# Minibinder substitutions against a Streptomyces flavin reductase family protein

The target was a flavin reductase family protein from an unclassified Streptomyces.

Target sequence: MSAHLPTAVAERRGVSRDDFREVMTRFPACVTVVTAYDEDGPAGCTATAVVSLTDRPPSMAVSLNSGSGTLRRIVAAGTFAVNVLPAHLGHLVEQFATAGAAHRFDGVDFGPRHGAPVLAEAVASVVCDVTHTVPLLDHTLLVGAVVSAGATDDGEPLVLYRRAGHRLGGHRLAE

Starting binder sequence: MEITLEEALEVVKKALEKGYDVYVSKNMSKVDVDIYHPKNYAKPLYIFELERKGDKIIVRVLVG

Structure prediction before any mutation:
Amino acid sequence: MSAHLPTAVAERRGVSRDDFREVMTRFPACVTVVTAYDEDGPAGCTATAVVSLTDRPPSMAVSLNSGSGTLRRIVAAGTFAVNVLPAHLGHLVEQFATAGAAHRFDGVDFGPRHGAPVLAEAVASVVCDVTHTVPLLDHTLLVGAVVSAGATDDGEPLVLYRRAGHRLGGHRLAE
Amino acid sequence: MEITLEEALEVVKKALEKGYDVYVSKNMSKVDVDIYHPKNYAKPLYIFELERKGDKIIVRVLVG
Repeated sequence: MSAHLPTAVAERRGVSRDDFREVMTRFPACVTVVTAYDEDGPAGCTATAVVSLTDRPPSMAVSLNSGSGTLRRIVAAGTFAVNVLPAHLGHLVEQFATAGAAHRFDGVDFGPRHGAPVLAEAVASVVCDVTHTVPLLDHTLLVGAVVSAGATDDGEPLVLYRRAGHRLGGHRLAE
Repeated sequence: MEITLEEALEVVKKALEKGYDVYVSKNMSKVDVDIYHPKNYAKPLYIFELERKGDKIIVRVLVG
């Protein structure tokens, strides 16, 4: 088996972490908060590594640091939500990234939907039942089947680009 | 599993009488009614999915 991995590949250096982070700032991303309930109450963390995995069945994938307290609570709960932040709630990006667990929901309007906390002002939200947890390097790929979904018609998502929050602006491209 | 709207409303009434929390939310073209013990939102007691089909309301039991 290892004989099929050429030594030249093993010698090939990856980019530095700093160069990688700089290039990643050029990847526009919607900002989400991934949330779950357990017996201690709501948990949540900021996440941008979120993707629609497949629609057969409808499923999401989220990449979280394997040491994340929120990840542990999601896995124990078996259900989580993905909440797309609106542009006017940009302060929640840092709040759900860095505040202590007991304070992440301070001042946040949310309630339960299908056993997960859903932010009332989310532009879109999905509630997922966990189907897979796949450890990969220092992260875990969390996969969930979508059991509930909602979106607003008039929400403006928060877009992260070049280390700053942006609105999408007013005009769709001409057709 | 489907139930009648009257059966779902009776469950809601009894839940409120017991001090349980009831949440109603829009789920695209449907409405969800969730029922929780106030100390455990991670394990809903009931989830009813209500959908208008013509002049009728169809109720599906997702949890309960």

All structures and binding outcomes here were predicted by computation, and none was measured in an assay.

## Design 1: Y23→F and L62→A

Binder Y23, on strand 1, rested against target P112, while L62, on strand 4, grazed target H114. The binder with Y23→F and L62→A was predicted to be comparable to the starting design, which was kept. F23 still lay against P112 and A62 made no lasting contact, suggesting that the tyrosine hydroxyl and the leucine were dispensable.

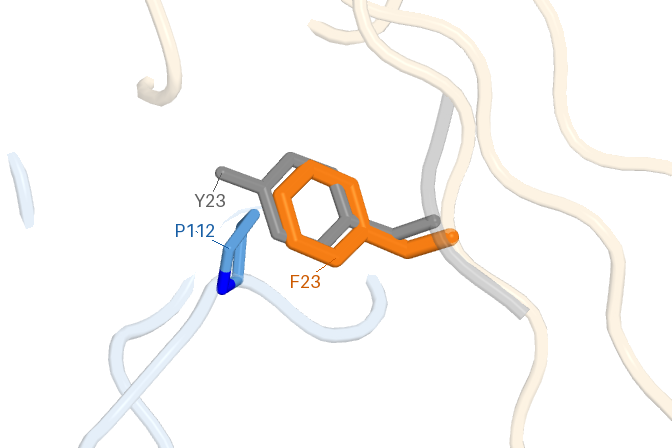
Y23→F beside target P112, with the old side chain gray, the new one orange and target residues blue. Each close-up shows one of several predicted models, with close polar atoms joined by dashes; the text goes by what most predictions agree on, which may be fewer bonds.

## Design 2: Y23→D and K26→Y

Binder Y23 covered target P112, and K26, on the same strand, brushed target R113. With Y23→D and K26→Y present, the predicted hold loosened greatly, and the pair was dropped. No reliable complex was modelled. A small, charged aspartate is probably a poor partner for proline's nonpolar ring, though Y26 may have contributed.

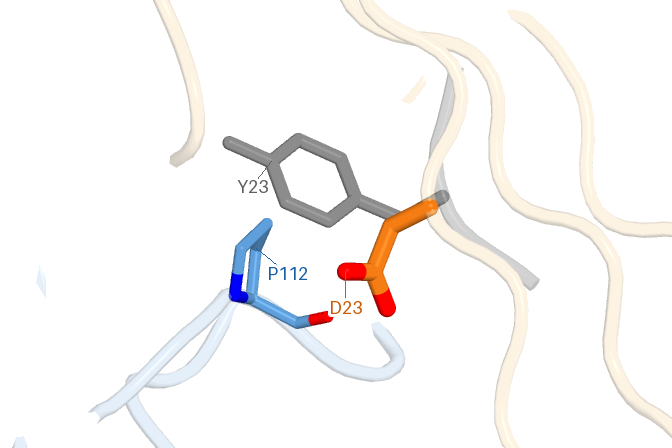
Y23→D beside target P112.

## Design 3: D34→Y and I47→M

Binder D34, on strand 2, hydrogen-bonded to the backbone of target H114, and I47, on strand 3, leaned on that histidine. Making D34→Y and I47→M sent predicted binding far down. The variant had no dependable placement and was discarded. Exchanging a compact hydrogen-bond acceptor for a bulky ring may have disrupted the backbone contact, but the methionine's effect could not be separated.

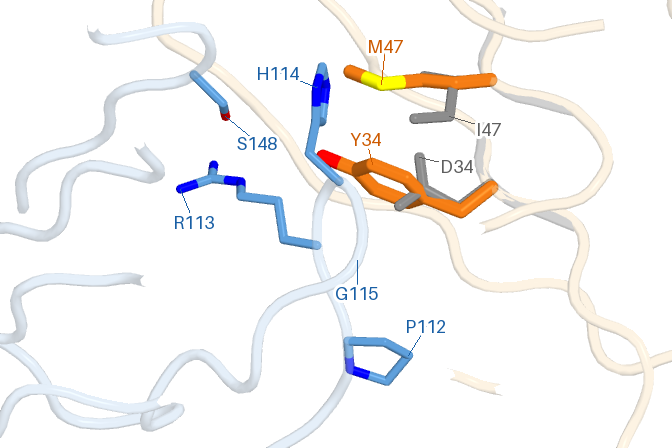
D34→Y and I47→M, laid onto the earlier design's pose, with target P112, R113, H114, G115 and S148.

## Design 4: I47→R and L62→Y

Binder I47 and L62 both lay by target H114, the leucine only just reaching it. The variant with I47→R and L62→Y had much lower predicted affinity than the best design so far and was set aside. Its position on the target was uncertain. A charged arginine and a larger ring may have crowded the histidine's nonpolar support.

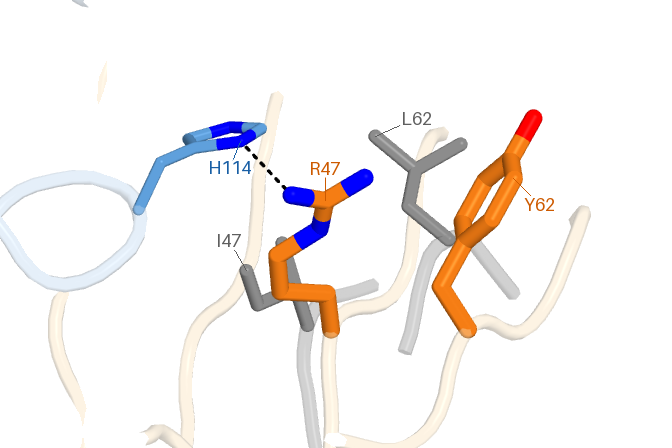
I47→R and L62→Y near target H114.

## Design 5: Y41→H and I47→L

Binder Y41, in a loop, sat against target Y37 and P112, and I47 supported target H114. The predicted consequence of Y41→H and I47→L was a loss in binding, so neither was kept. Both new residues retained those partners, but binder Y36 lost its packing against target G115. A smaller ring or differently branched side chain may have subtly shifted the fit.

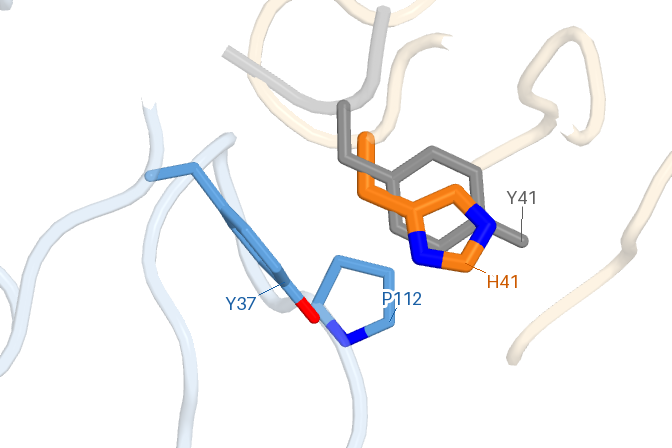
Y41→H with target Y37 and P112.

## Design 6: Y36→E and P44→S

Binder Y36, on strand 2, nestled against target P112 and G115 and hydrogen-bonded to the backbone of H114 and G115. Binder loop residue P44 skimmed G115. The Y36→E and P44→S changes hurt predicted binding badly and were dropped. No credible arrangement emerged. Glutamate lacks tyrosine's ring and hydroxyl donor, a likely cause, although removing proline could also have loosened the loop.

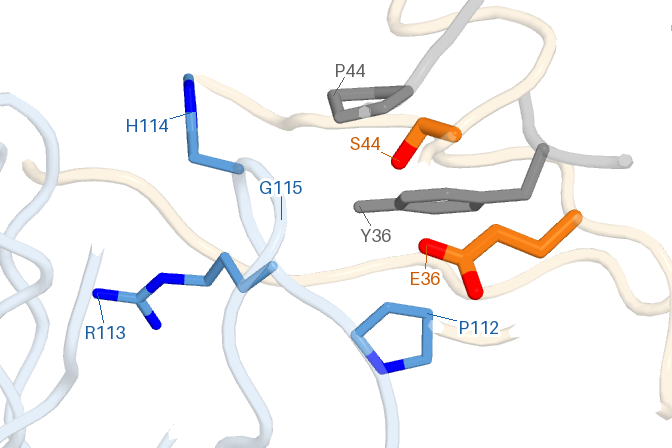
Y36→E and P44→S with target P112, R113, H114 and G115.

## Design 7: D34→I and P44→D

Binder D34 bonded to the backbone of target H114, while P44 lightly touched target G115. The binder with D34→I and P44→D was predicted to be far weaker than the best design so far and was discarded. It could not be placed reliably. Isoleucine's side chain cannot hydrogen-bond, which may explain this, though the new loop charge was another candidate.

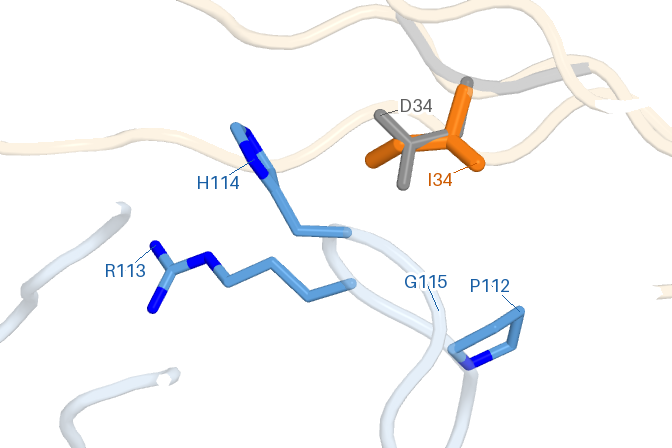
D34→I, laid onto the earlier design's pose, with target P112, R113, H114 and G115.

## Design 8: S25→N and I47→F

Binder S25, on strand 1, just reached target R113, and I47 lay against target H114. With S25→N and I47→F present, the modelled grip loosened, and the pair was not kept. N25 grazed P112 and R113, F47 still met H114, and binder D32 gained a hydrogen bond to target S148. These contacts did not explain the decline, though every variant replacing I47 had fared worse.

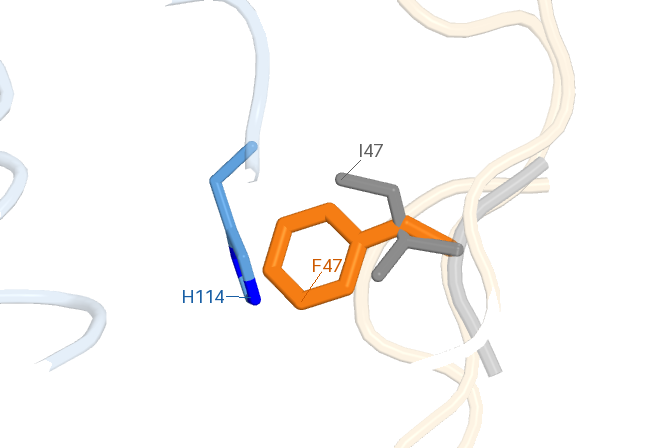
I47→F beside target H114.

## Design 9: K14→E and I58→V

Neither binder K14, on the helix, nor I58, on strand 4, had a persistent target contact. Making K14→E and I58→V left predicted binding about where it was, and the starting design stayed. The new residues also remained clear of the target, probably why a charge reversal and a shorter side chain mattered little.

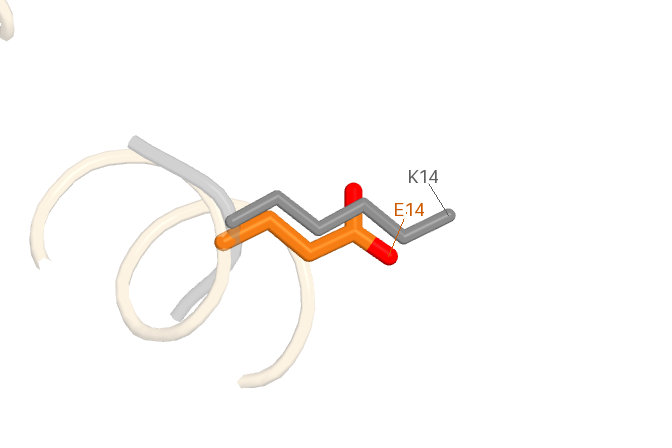
K14→E, with no target residue close enough to be drawn.

## Design 10: Y23→V and I47→N

Binder Y23 and I47 provided nonpolar surfaces for target P112 and H114, respectively. The variant with Y23→V and I47→N showed sharply decreased predicted affinity and was dropped. No trustworthy complex was obtained. Valine may have been too short to cover the proline, asparagine too polar to replace isoleucine, or both.

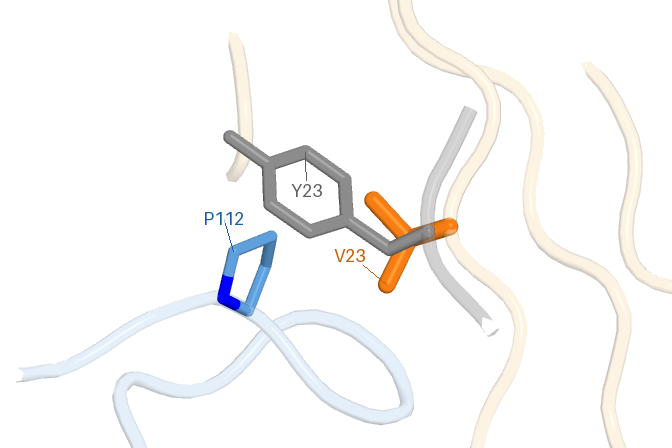
Y23→V beside target P112.

## Design 11: Y23→F and N27→V

Binder Y23 rested on target P112. Binder N27, on strand 1, lay against target S148 and hydrogen-bonded to the backbone of A149. The predicted result of Y23→F and N27→V was a gain, making this the best design so far.

F23 kept P112, while V27 instead met target R113. Three packing contacts disappeared: binder M28 with target A149, binder D32 with target H114, and binder Y36 with target G115. Since F23 had appeared neutral in design 1, valine was the likelier contributor, perhaps by meeting arginine's nonpolar stem, but the contacts gave no clear explanation.

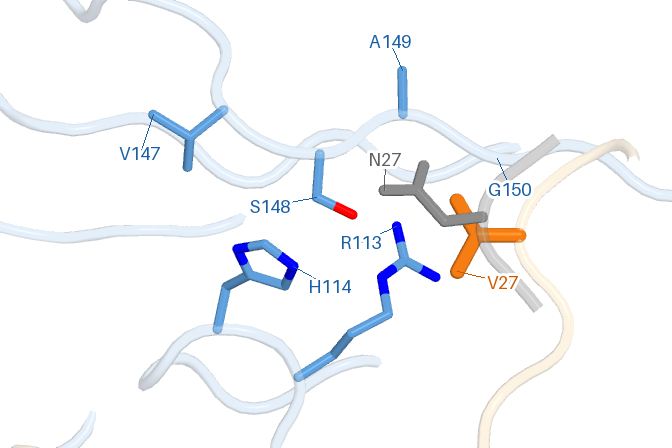
N27→V with target R113, H114, V147, S148, A149 and G150.

## Design 12: S25→N and V27→E

In the best design so far, binder S25 and V27 both leaned on target R113. The S25→N and V27→E changes helped predicted binding and were carried forward with F23.

N25 stayed against R113, while E27 hydrogen-bonded to target H114 and S148 and packed against the serine. Binder M28 made a backbone-to-backbone hydrogen bond with target A149, binder D32 again lay against H114, and binder A42 reached target D38. Glutamate's length and two acceptor oxygens plausibly let it bridge two polar side chains, though N25 may have shared the credit.

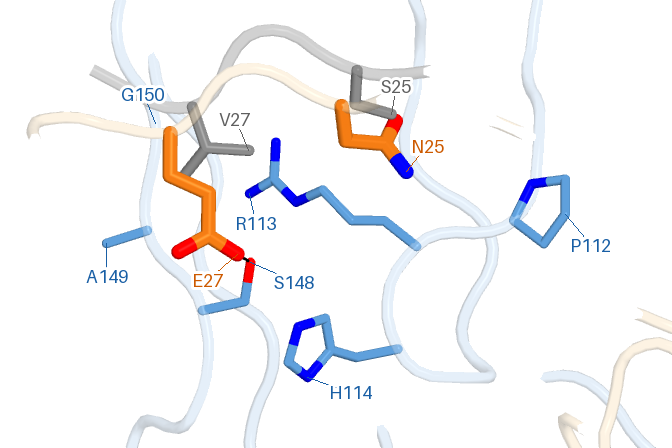
V27→E and S25→N with target P112, R113, H114, S148, A149 and G150.

## Design 13: D32→S and A42→N

Binder D32, on strand 2, packed against and hydrogen-bonded to target H114. Binder A42, in a loop, touched target Y37 and D38. The binder with D32→S and A42→N was predicted to bind more strongly and became the best design so far.

S32 only brushed H114, whereas N42 lay against target Y37 and A77 and hydrogen-bonded to the A77 backbone. The amide may have added an anchor, and E27 may have made D32's bond redundant. Neither substitution was tested alone.

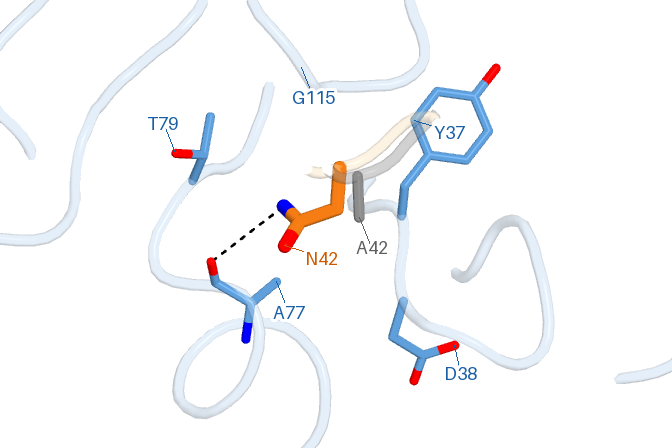
A42→N with target Y37, D38, A77, T79 and G115.

## Design 14: D34→E and K39→G

Binder D34 bonded to the backbone of target H114, and loop residue K39 had no regular partner on the target. With D34→E and K39→G present, predicted binding held about level, and design 13 was retained.

E34 kept the backbone bond and added packing against target R113 and H114. G39 made no lasting contact, and binder N42 lost its bond to target A77. Unlike tyrosine and isoleucine, glutamate preserved the carboxylate, which seemed to matter more than length.

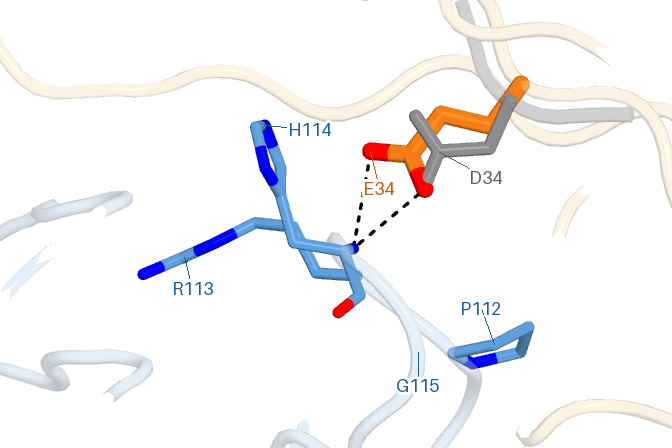
D34→E with target P112, R113, H114 and G115.

## Design 15: Y36→F and Y41→F

Binder Y36 lay against target P112 and G115 and bonded to the H114 and G115 backbone, while binder Y41 rested on target Y37 and P112. Making Y36→F and Y41→F drove predicted binding steeply down, and both were dropped.

F41 kept its partners, but F36 retained only P112, and binder N42 lost its bond to target A77. The missing hydroxyl at 36 was the likelier cause, since its hydrogen bonds vanished, though F41 was not cleared.

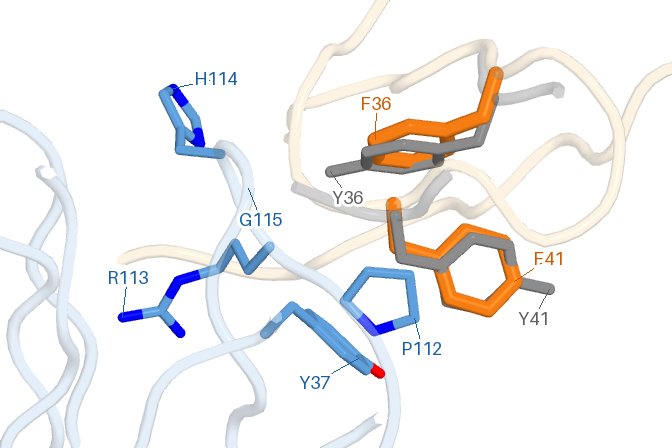
Y36→F and Y41→F with target Y37, P112, R113, H114 and G115.

## Design 16: E27→N and N42→A

Binder E27 hydrogen-bonded to target H114 and S148, while N42 met target Y37 and A77 and bonded to the latter's backbone. The variant with E27→N and N42→A had far lower predicted affinity than the best design so far and was discarded.

N27 bonded to target R113 and S148, and A42 returned to target Y37 and D38. Losing the links to H114 and A77 together probably mattered, especially with S32 unable to stand in for the original aspartate.

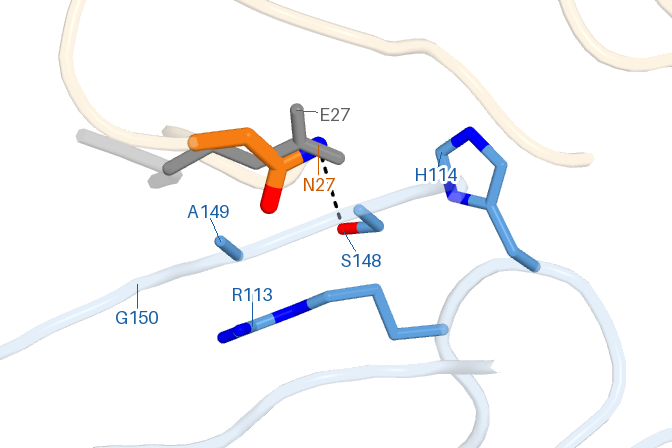
E27→N with target R113, H114, S148, A149 and G150.

## The final design and what the target wanted

Design 13 was the best overall, with a confidently modelled interface and far better predicted binding than the start. It carried Y23→F, S25→N, N27→E, D32→S and A42→N.

Final binder sequence: MEITLEEALEVVKKALEKGYDVFVNKEMSKVSVDIYHPKNYNKPLYIFELERKGDKIIVRVLVG

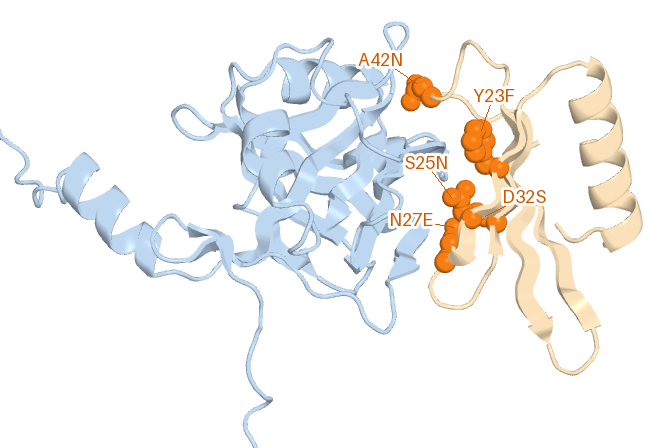
The final complex, with the target pale blue, the binder pale orange and side chains that differ from the start as orange spheres.

The predictions favored a binder built around target P112 to G115, although paired substitutions left individual roles inferred. Target P112 suited aromatic rings: phenylalanine or tyrosine at binder 23, and tyrosine at 41, which also met target Y37. The H114 and G115 backbone called for tyrosine at binder 36, with a carboxylate at 34 bonding to H114. Isoleucine at binder 47 supported the histidine, and glutamate at 27 bridged it to target S148.

Around that center, the favored design used binder N25 to bond to the target P112 backbone and pack against R113, and N42 to bond to the target A77 backbone. Binder M28, never varied, paired backbones with target A149 and lay against G150 and A151.

The predictions argued against small or charged residues at binder 23, losing the carboxylate at 34, replacing Y36, Y41 or I47, and giving up E27 and N42 together.